# Mutations in a minibinder against an Actinomycetota VOC family protein

The binder covered a patch of strands and adjoining loops on its target, a VOC family protein from Actinomycetota. This surface offered three tyrosine rings, accessible backbone groups and several polar or acidic side chains. All structures and binding outcomes described here were computed, and none was measured in an experiment.

Target sequence: MPEQPATISYIELPATELKDTKSFYTAVFGWSWVDYGPNYAAFAGAGIDGGFNTEATPATPHESGAESSNGPFVLFAANDLGAMERKIRDAGGEIVSGPYAYPGGNRFHFRDPSGNILGVYKSG

Starting binder sequence: GFYFEFAKNPEELEKAVKEVAKKLPPAAANGLLANYQKFKKEGKPNSEIAAEMQKLLEEFIEADPELLPALQ

The two are predicted to dock like this:
């Protein structure tokens, strides 16, 4: 019998500093963490395994004014975009685009403490 | 055990780090490798990097004792 197709099982994101990154994602999304030394933290609660690596550099420069990621674009599903915008701003994130409509619903983009640009969307 | 302090030069240390990483689950392996690369970039002597890596792996094992059988 053929093997199952390969799937995405782990996502690694760059961080400039782990303490601020962990605080942000805990406050906004409720993630929990396992520290693997001073330069790597693995997260749980995201629906997929992953980690933050301080040896990686964010693809989009912090002061670029960019509204979209120059690398892979991670989108979070949410039931209430307004509440998520407030959580993100309160945790020190920046809303860089939207909210706006697109064929799958509505979404906005934000910048995390390291300069990564990610999105939040609500279906329908 | 002693996983890294026996390495006499950077080539032996890198080989040892990679061999240990192969035995670990993904998050721990990624963490081990990320810290190793950072220590190398900081320009630390080989013996200091080896000692830091040994301490780091021992901390991983203390936090998750199930890593120990994988390393034997």
């Amino acid at each position: 019998m053929p093997e199952q197709p390969a799937t995405i099982s782990y996502i690694e994101l760059p961080a400039t500093e782990l303490k601020d990154t962990k605080s942000f994602y805990t406050a906004v999304f409720g993630w929990s963490w396992v520290d693997y030394g001073p330069n790597y933290a693995a997260f749980a609660g995201a629906g997929i395994d992953g980690g933050f690596n301080t040896e990686a550099t964010p693809a989009t420069p912090h002061e670029s004014g960019a509204e979209s990621s120059n690398g892979p674009f991670v989108l979070f599903a949410a039931n209430d975009l307004g509440a998520m915008e407030r959580k993100i701003r309160d945790a020190g994130g920046e809303i860089v685009s939207g909210p706006y409509a697109y064929p799958g619903g509505n979404r906005f983009h934000f910048r995390d403490p390291s300069g990564n640009i990610l999105g939040v969307y609500k279906s329908g | 055990g002693f996983y890294f302090e026996f390495a006499k030069n950077p080539e032996e240390l890198e080989k040892a780090v990679k061999e240990v990483a192969k035995k670990l689950p993904p998050a721990a392996a990624n963490g081990l490798l990320a810290n190793y690369q950072k220590f190398k970039k900081e320009g630390k002597p080989n013996s200091e990097i080896a000692a830091e890596m040994q301490k780091l792996l021992e901390e991983f094992i203390e936090a998750d004792p199930e890593l120990l059988p994988a390393l034997q």

In the starting model, binder helix 2 supplied most of the interface. Its Pro26, Ala27, Ala28, Asn30 and Ala34 lay across target Tyr10, Tyr36 and Tyr40. Binder Asn35 hydrogen-bonded to the backbone of target Tyr36 and Asn39, while binder Lys38 and Lys41 formed salt bridges with target Glu55. From helix 3, binder Phe60 rested against target Tyr36. Each candidate was made by mutating the best binder so far, termed the current lead, and was compared with it.

## 1. Phe60→Tyr and Glu62→Lys

With Phe60→Tyr and Glu62→Lys, the binder was predicted to be on par with the starting design. Tyr60 kept the ring contact with target Tyr36 and added a hydrogen bond to that residue's backbone, while binder position 62 made no lasting contact in either form. The new bond may only have repaid the cost of removing water from the hydroxyl. Neither mutation was kept.

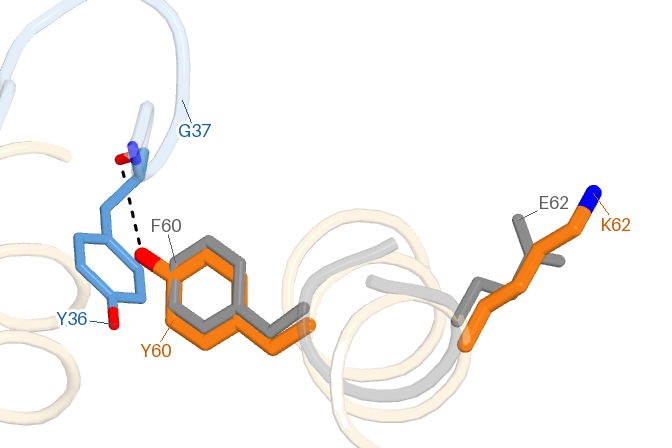
Binder Phe60→Tyr and Glu62→Lys with target Tyr36 and Gly37, showing old side chains in gray, new ones in orange and target residues in blue. The close-ups each come from a single predicted structure, whose polar contacts are dashed; the text counts only contacts that most of the models share.

## 2. Phe60→Trp

The predicted outcome of Phe60→Trp for engagement of the target was an improvement. Tryptophan lay against target Tyr36 as phenylalanine had, and binder Leu56, one helical turn away, gained contacts with target Gly37 and Pro38. The broader indole ring probably covered the tyrosine more fully and helped seat helix 3. This candidate became the current lead.

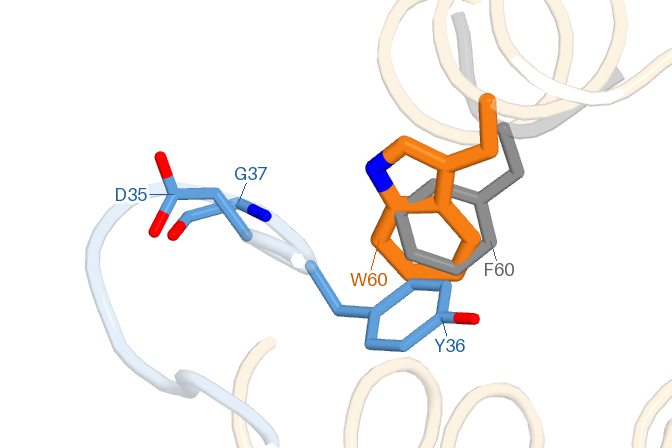
Binder Phe60→Trp with target Asp35, Tyr36 and Gly37.

## 3. Lys38→Ser and Ala63→Arg

For the Lys38→Ser and Ala63→Arg candidate, modelled affinity increased relative to the current lead. In that lead, binder Lys38 had rested against target Asn39; the shorter serine hydrogen-bonded to Asn39 and touched both it and target Glu55. On helix 3, Ala63 had made no lasting contact, whereas arginine reached the backbone of target Asp35 and formed a hydrogen bond. Either new bond could have contributed, and both mutations were carried forward.

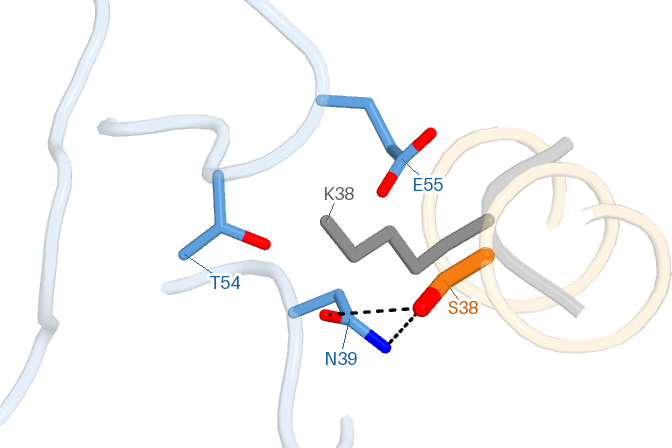
Binder Lys38→Ser with target Asn39, Thr54 and Glu55.

## 4. Ala28→Pro, Gly31→Ala and Gln37→Lys

Together, Ala28→Pro, Gly31→Ala and Gln37→Lys in helix 2 were predicted to give a better binder than the current lead. Gly31 had only grazed target Tyr36 and Tyr40, but alanine settled against both. Pro28 preserved the contact with target Tyr36, and Lys37 that with target Glu55. Elsewhere, binder Phe39 came to rest on target Pro38, while binder Ala34 and Asn35 eased away from target Tyr40 and Gly37, respectively.

The added methyl may have filled a gap between the rings, proline may have stiffened the start of the helix, and lysine may have complemented the acidic glutamate. Their shares could not be separated, and all three entered the current lead.

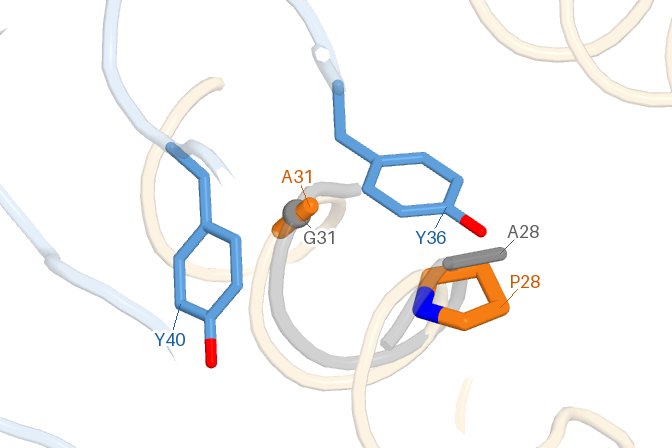
Binder Gly31→Ala and Ala28→Pro with target Tyr36 and Tyr40.

## 5. Lys40→Val and Glu62→Lys

The computed outcome of Lys40→Val and Glu62→Lys for target engagement was essentially no change. Neither position, in helices 2 and 3 respectively, held a stable target contact before or after. Binder Asn35 regained its contact with target Gly37 without evident benefit, and the current lead was retained.

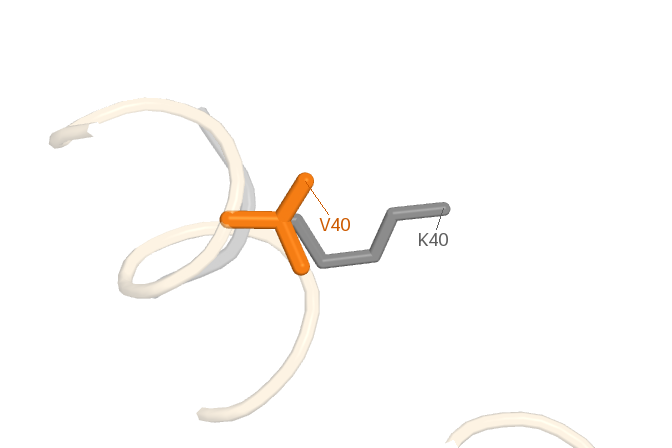
Binder Lys40→Val, with no target residue close enough to be drawn.

## 6. Lys40→Val

With Lys40→Val alone, predicted affinity roughly matched that of the current lead. Valine, like lysine, did not engage the target, and binder Asn35 again met target Gly37. This suggested that the preceding pair had not concealed two opposing effects. The mutation was set aside.

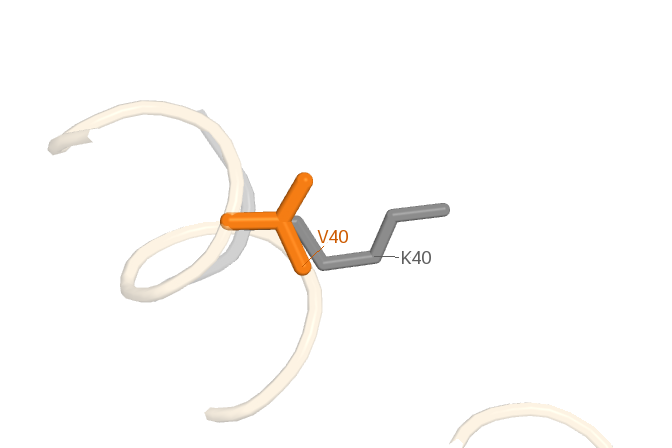
Binder Lys40→Val, with no target residue near enough to show.

## 7. Ser47→Lys and Glu58→Asp

A binder carrying Ser47→Lys and Glu58→Asp was expected to bind about as well as the current lead. Both helix 3 positions lacked persistent target contacts with either side chain, which probably explained why an added charge and a shortened acid mattered little. Neither was adopted.

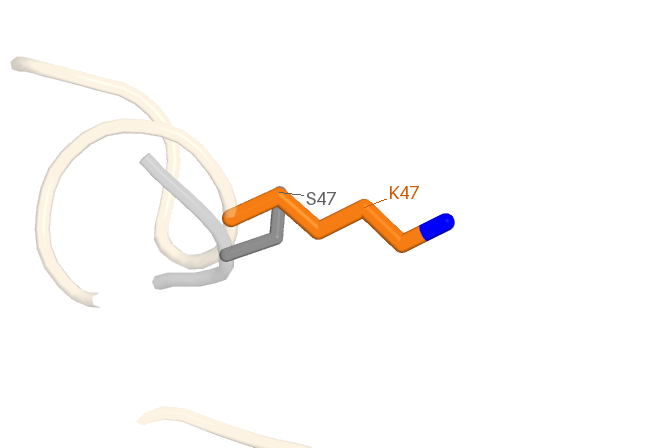
Binder Ser47→Lys, with no target residue within drawing range.

## 8. Trp60→His

The predicted result of Trp60→His was a large loss of engagement. Histidine still lay against target Tyr36, and binder Asn35 and Arg63 picked up contacts with target Gly37 and Val34, respectively. The smaller, more polar imidazole probably buried much less nonpolar surface than the indole, so merely touching the tyrosine was not enough. Trp60 was retained.

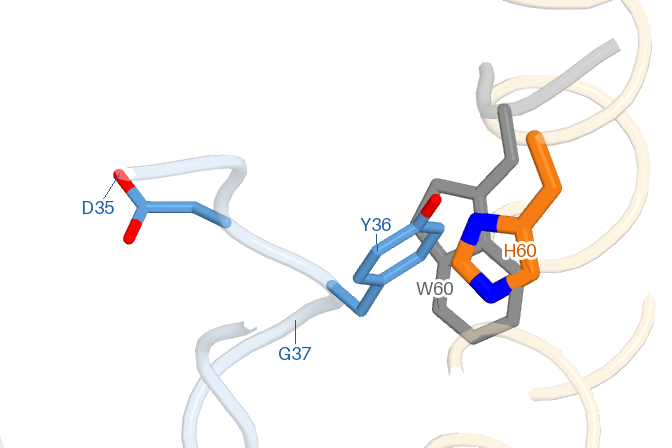
Binder Trp60→His with target Asp35, Tyr36 and Gly37.

## 9. Ala34→Asp and Asn35→Asp

With Ala34→Asp and Asn35→Asp, computed affinity fell far below that of the current lead. Binder Ala34 had skimmed target Asn39, Tyr40, Asn53 and Glu55, and Asn35 had bonded to the backbone of target Tyr36 and Asn39. The candidate could not be placed reliably on the target, so its contacts were unknown. Aspartate lacks asparagine's side-chain hydrogen-bond donor, and two negative charges near target Glu55 may also have been unfavorable. Both mutations were discarded.

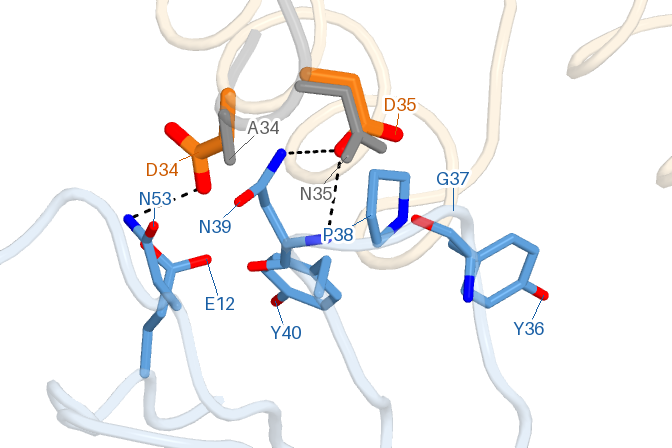
Binder Ala34→Asp and Asn35→Asp with target residues including Tyr36, Asn39, Tyr40 and Asn53.

## 10. Trp60→Phe and Arg63→Ala

The reversions Trp60→Phe and Arg63→Ala were predicted to make a far poorer binder than the current lead. Phenylalanine stayed against target Tyr36, but alanine lost the hydrogen bond to the target Asp35 backbone. Renewed contact between binder Asn35 and target Gly37 did not compensate. The result agreed with candidates 2 and 3, although it did not apportion the loss, and the current lead stood.

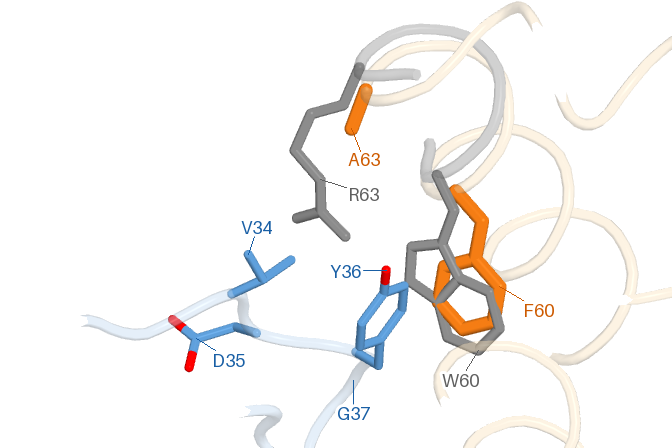
Binder Trp60→Phe and Arg63→Ala with target Val34, Asp35, Tyr36 and Gly37.

## 11. Glu42→Gln

The modelled effect of Glu42→Gln on engagement was negligible. This helix 2 position had no consistent partner on the target as either acid or amide, so its charge seemed unimportant. The mutation was not kept.

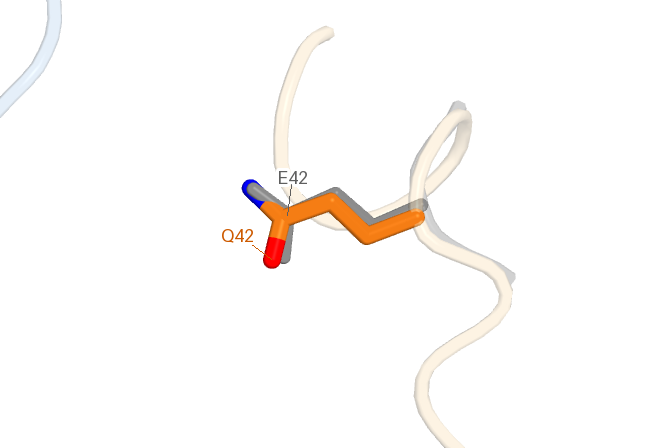
Binder Glu42→Gln, with no target residue close enough to appear.

## 12. Asn30→Met and Arg63→Lys

For Asn30→Met with Arg63→Lys, predicted affinity decreased sharply relative to the current lead. Methionine rested on target Tyr40 as asparagine had, but lysine lost arginine's bond to the target Asp35 backbone and found no stable replacement. Positive charge alone may not have substituted for the longer reach and multiple donors of arginine, although a penalty from methionine could not be excluded. The pair was rejected.

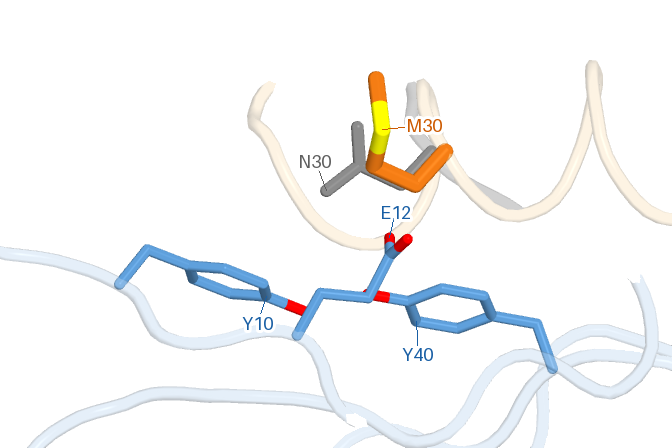
Binder Asn30→Met with target Tyr10, Glu12 and Tyr40.

## 13. Ala50→Gly

Ala50→Gly left the binder roughly level with the current lead in predicted binding. Neither residue at this helix 3 position made a sustained target contact, and glycine's tendency to loosen helices carried no apparent cost. Ala50 remained in place.

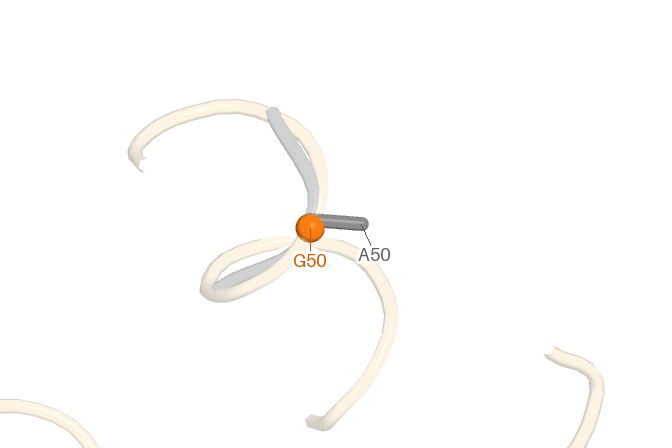
Binder Ala50→Gly, with no target residue near enough to be drawn.

## 14. Ala27→Gly and Arg63→Lys

The computed outcome of Ala27→Gly and Arg63→Lys for engagement was a loss. Binder Ala27 had nestled against target Tyr10 and Tyr36, whereas glycine only brushed these rings and target Tyr40. Lys63 again lacked the bond to target Asp35. The missing methyl, the missing bond or both may have been responsible, and neither mutation was retained.

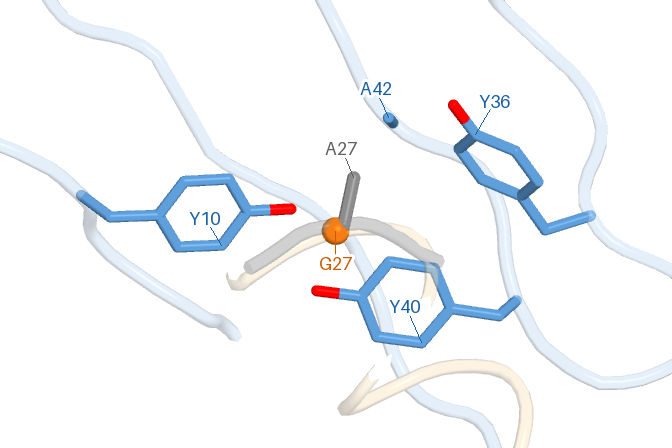
Binder Ala27→Gly with target Tyr10, Tyr36, Tyr40 and Ala42.

## 15. Lys41→Ile and Arg63→Met

With Lys41→Ile and Arg63→Met, modelled affinity dropped steeply relative to the current lead. Isoleucine in helix 2 gave up the salt bridge to target Glu55 and scarcely reached that residue. Methionine exchanged the bond to target Asp35 for packing against target Val34 and Tyr36, and binder Asn35 gained packing against target Gly37 and Asn39. These contacts apparently could not replace the two polar interactions, and the current lead was unchanged.

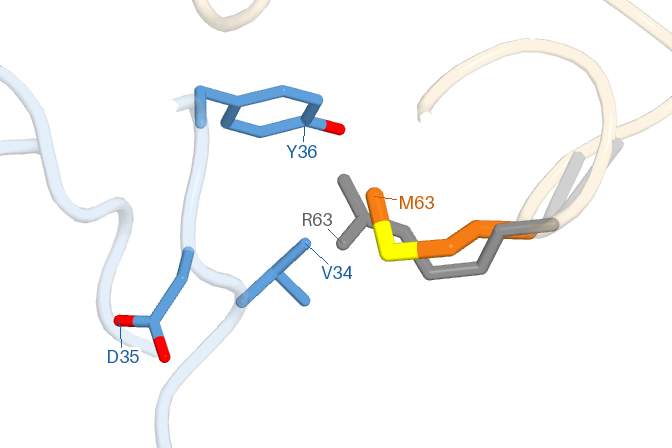
Binder Arg63→Met with target Val34, Asp35 and Tyr36.

## 16. Asn30→Ser and Ala34→Asp

Asn30→Ser and Ala34→Asp were predicted to yield a much poorer binder than the current lead. Serine kept the contact with target Tyr40 and added a hydrogen bond to target Glu12. Where alanine had touched only lightly, aspartate pressed against target Asn39, Asn53 and Glu55 and bonded to the Glu55 backbone, but it also brought like charges together. Repulsion from Glu55 plausibly outweighed the new bonds, consistent with candidate 9, although Ala34→Asp was never tested alone. Both mutations were dropped.

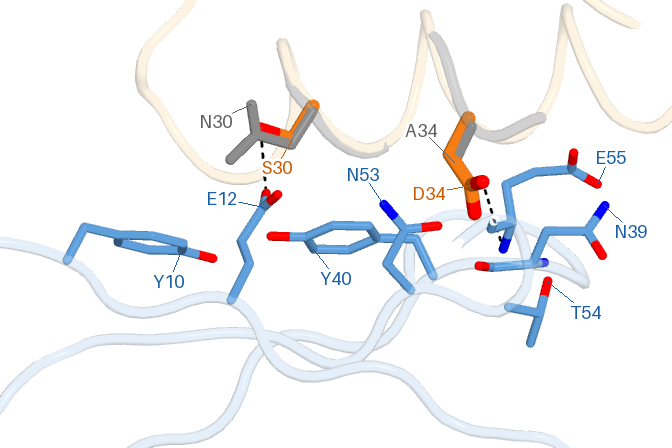
Binder Asn30→Ser and Ala34→Asp with target residues including Glu12, Asn39, Tyr40, Asn53 and Glu55.

## The final design and the target's preferences

Candidate 4 was the best overall, with a confidently modelled interface and far better predicted binding than the starting design. It carried Ala28→Pro, Gly31→Ala, Gln37→Lys, Lys38→Ser, Phe60→Trp and Ala63→Arg.

Final binder sequence: GFYFEFAKNPEELEKAVKEVAKKLPPAPANALLANYKSFKKEGKPNSEIAAEMQKLLEEWIERDPELLPALQ

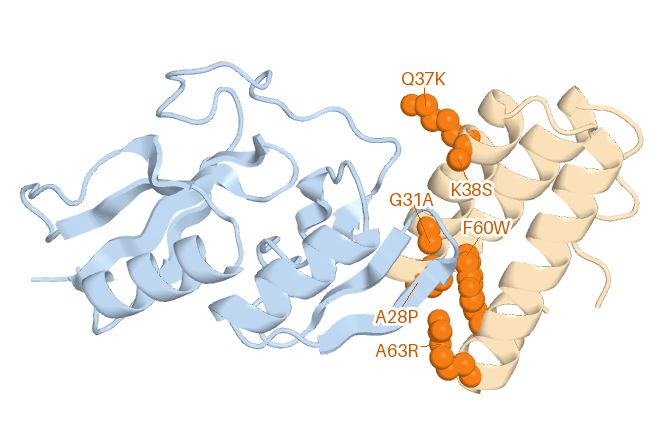
The whole final complex, with the target in pale blue, the binder in pale orange and side chains that differ from the start as orange spheres.

The predictions favored a binder that covered the target's tyrosines closely. The clearest preference was for a large aromatic, tryptophan, at binder position 60 against target Tyr36. Compact binder residues Pro26, Ala27, Pro28, Asn30 and Ala31 lay over the three rings, while hydrophobic Phe39 and Leu56 met target Pro38.

Around this core, the predictions favored polar partners, although the evidence came from combined mutations. Binder Asn35 and Arg63 bonded to the target backbone, Ser38 bonded to target Asn39, and Lys37 and Lys41 faced target Glu55. Mutations at binder positions 40, 42, 47, 50, 58 and 62, which lacked stable contacts, made little difference. The models disfavored histidine at position 60, as well as combinations that replaced Arg63 or placed aspartate at binder positions 34 and 35, near the acidic edge of the site.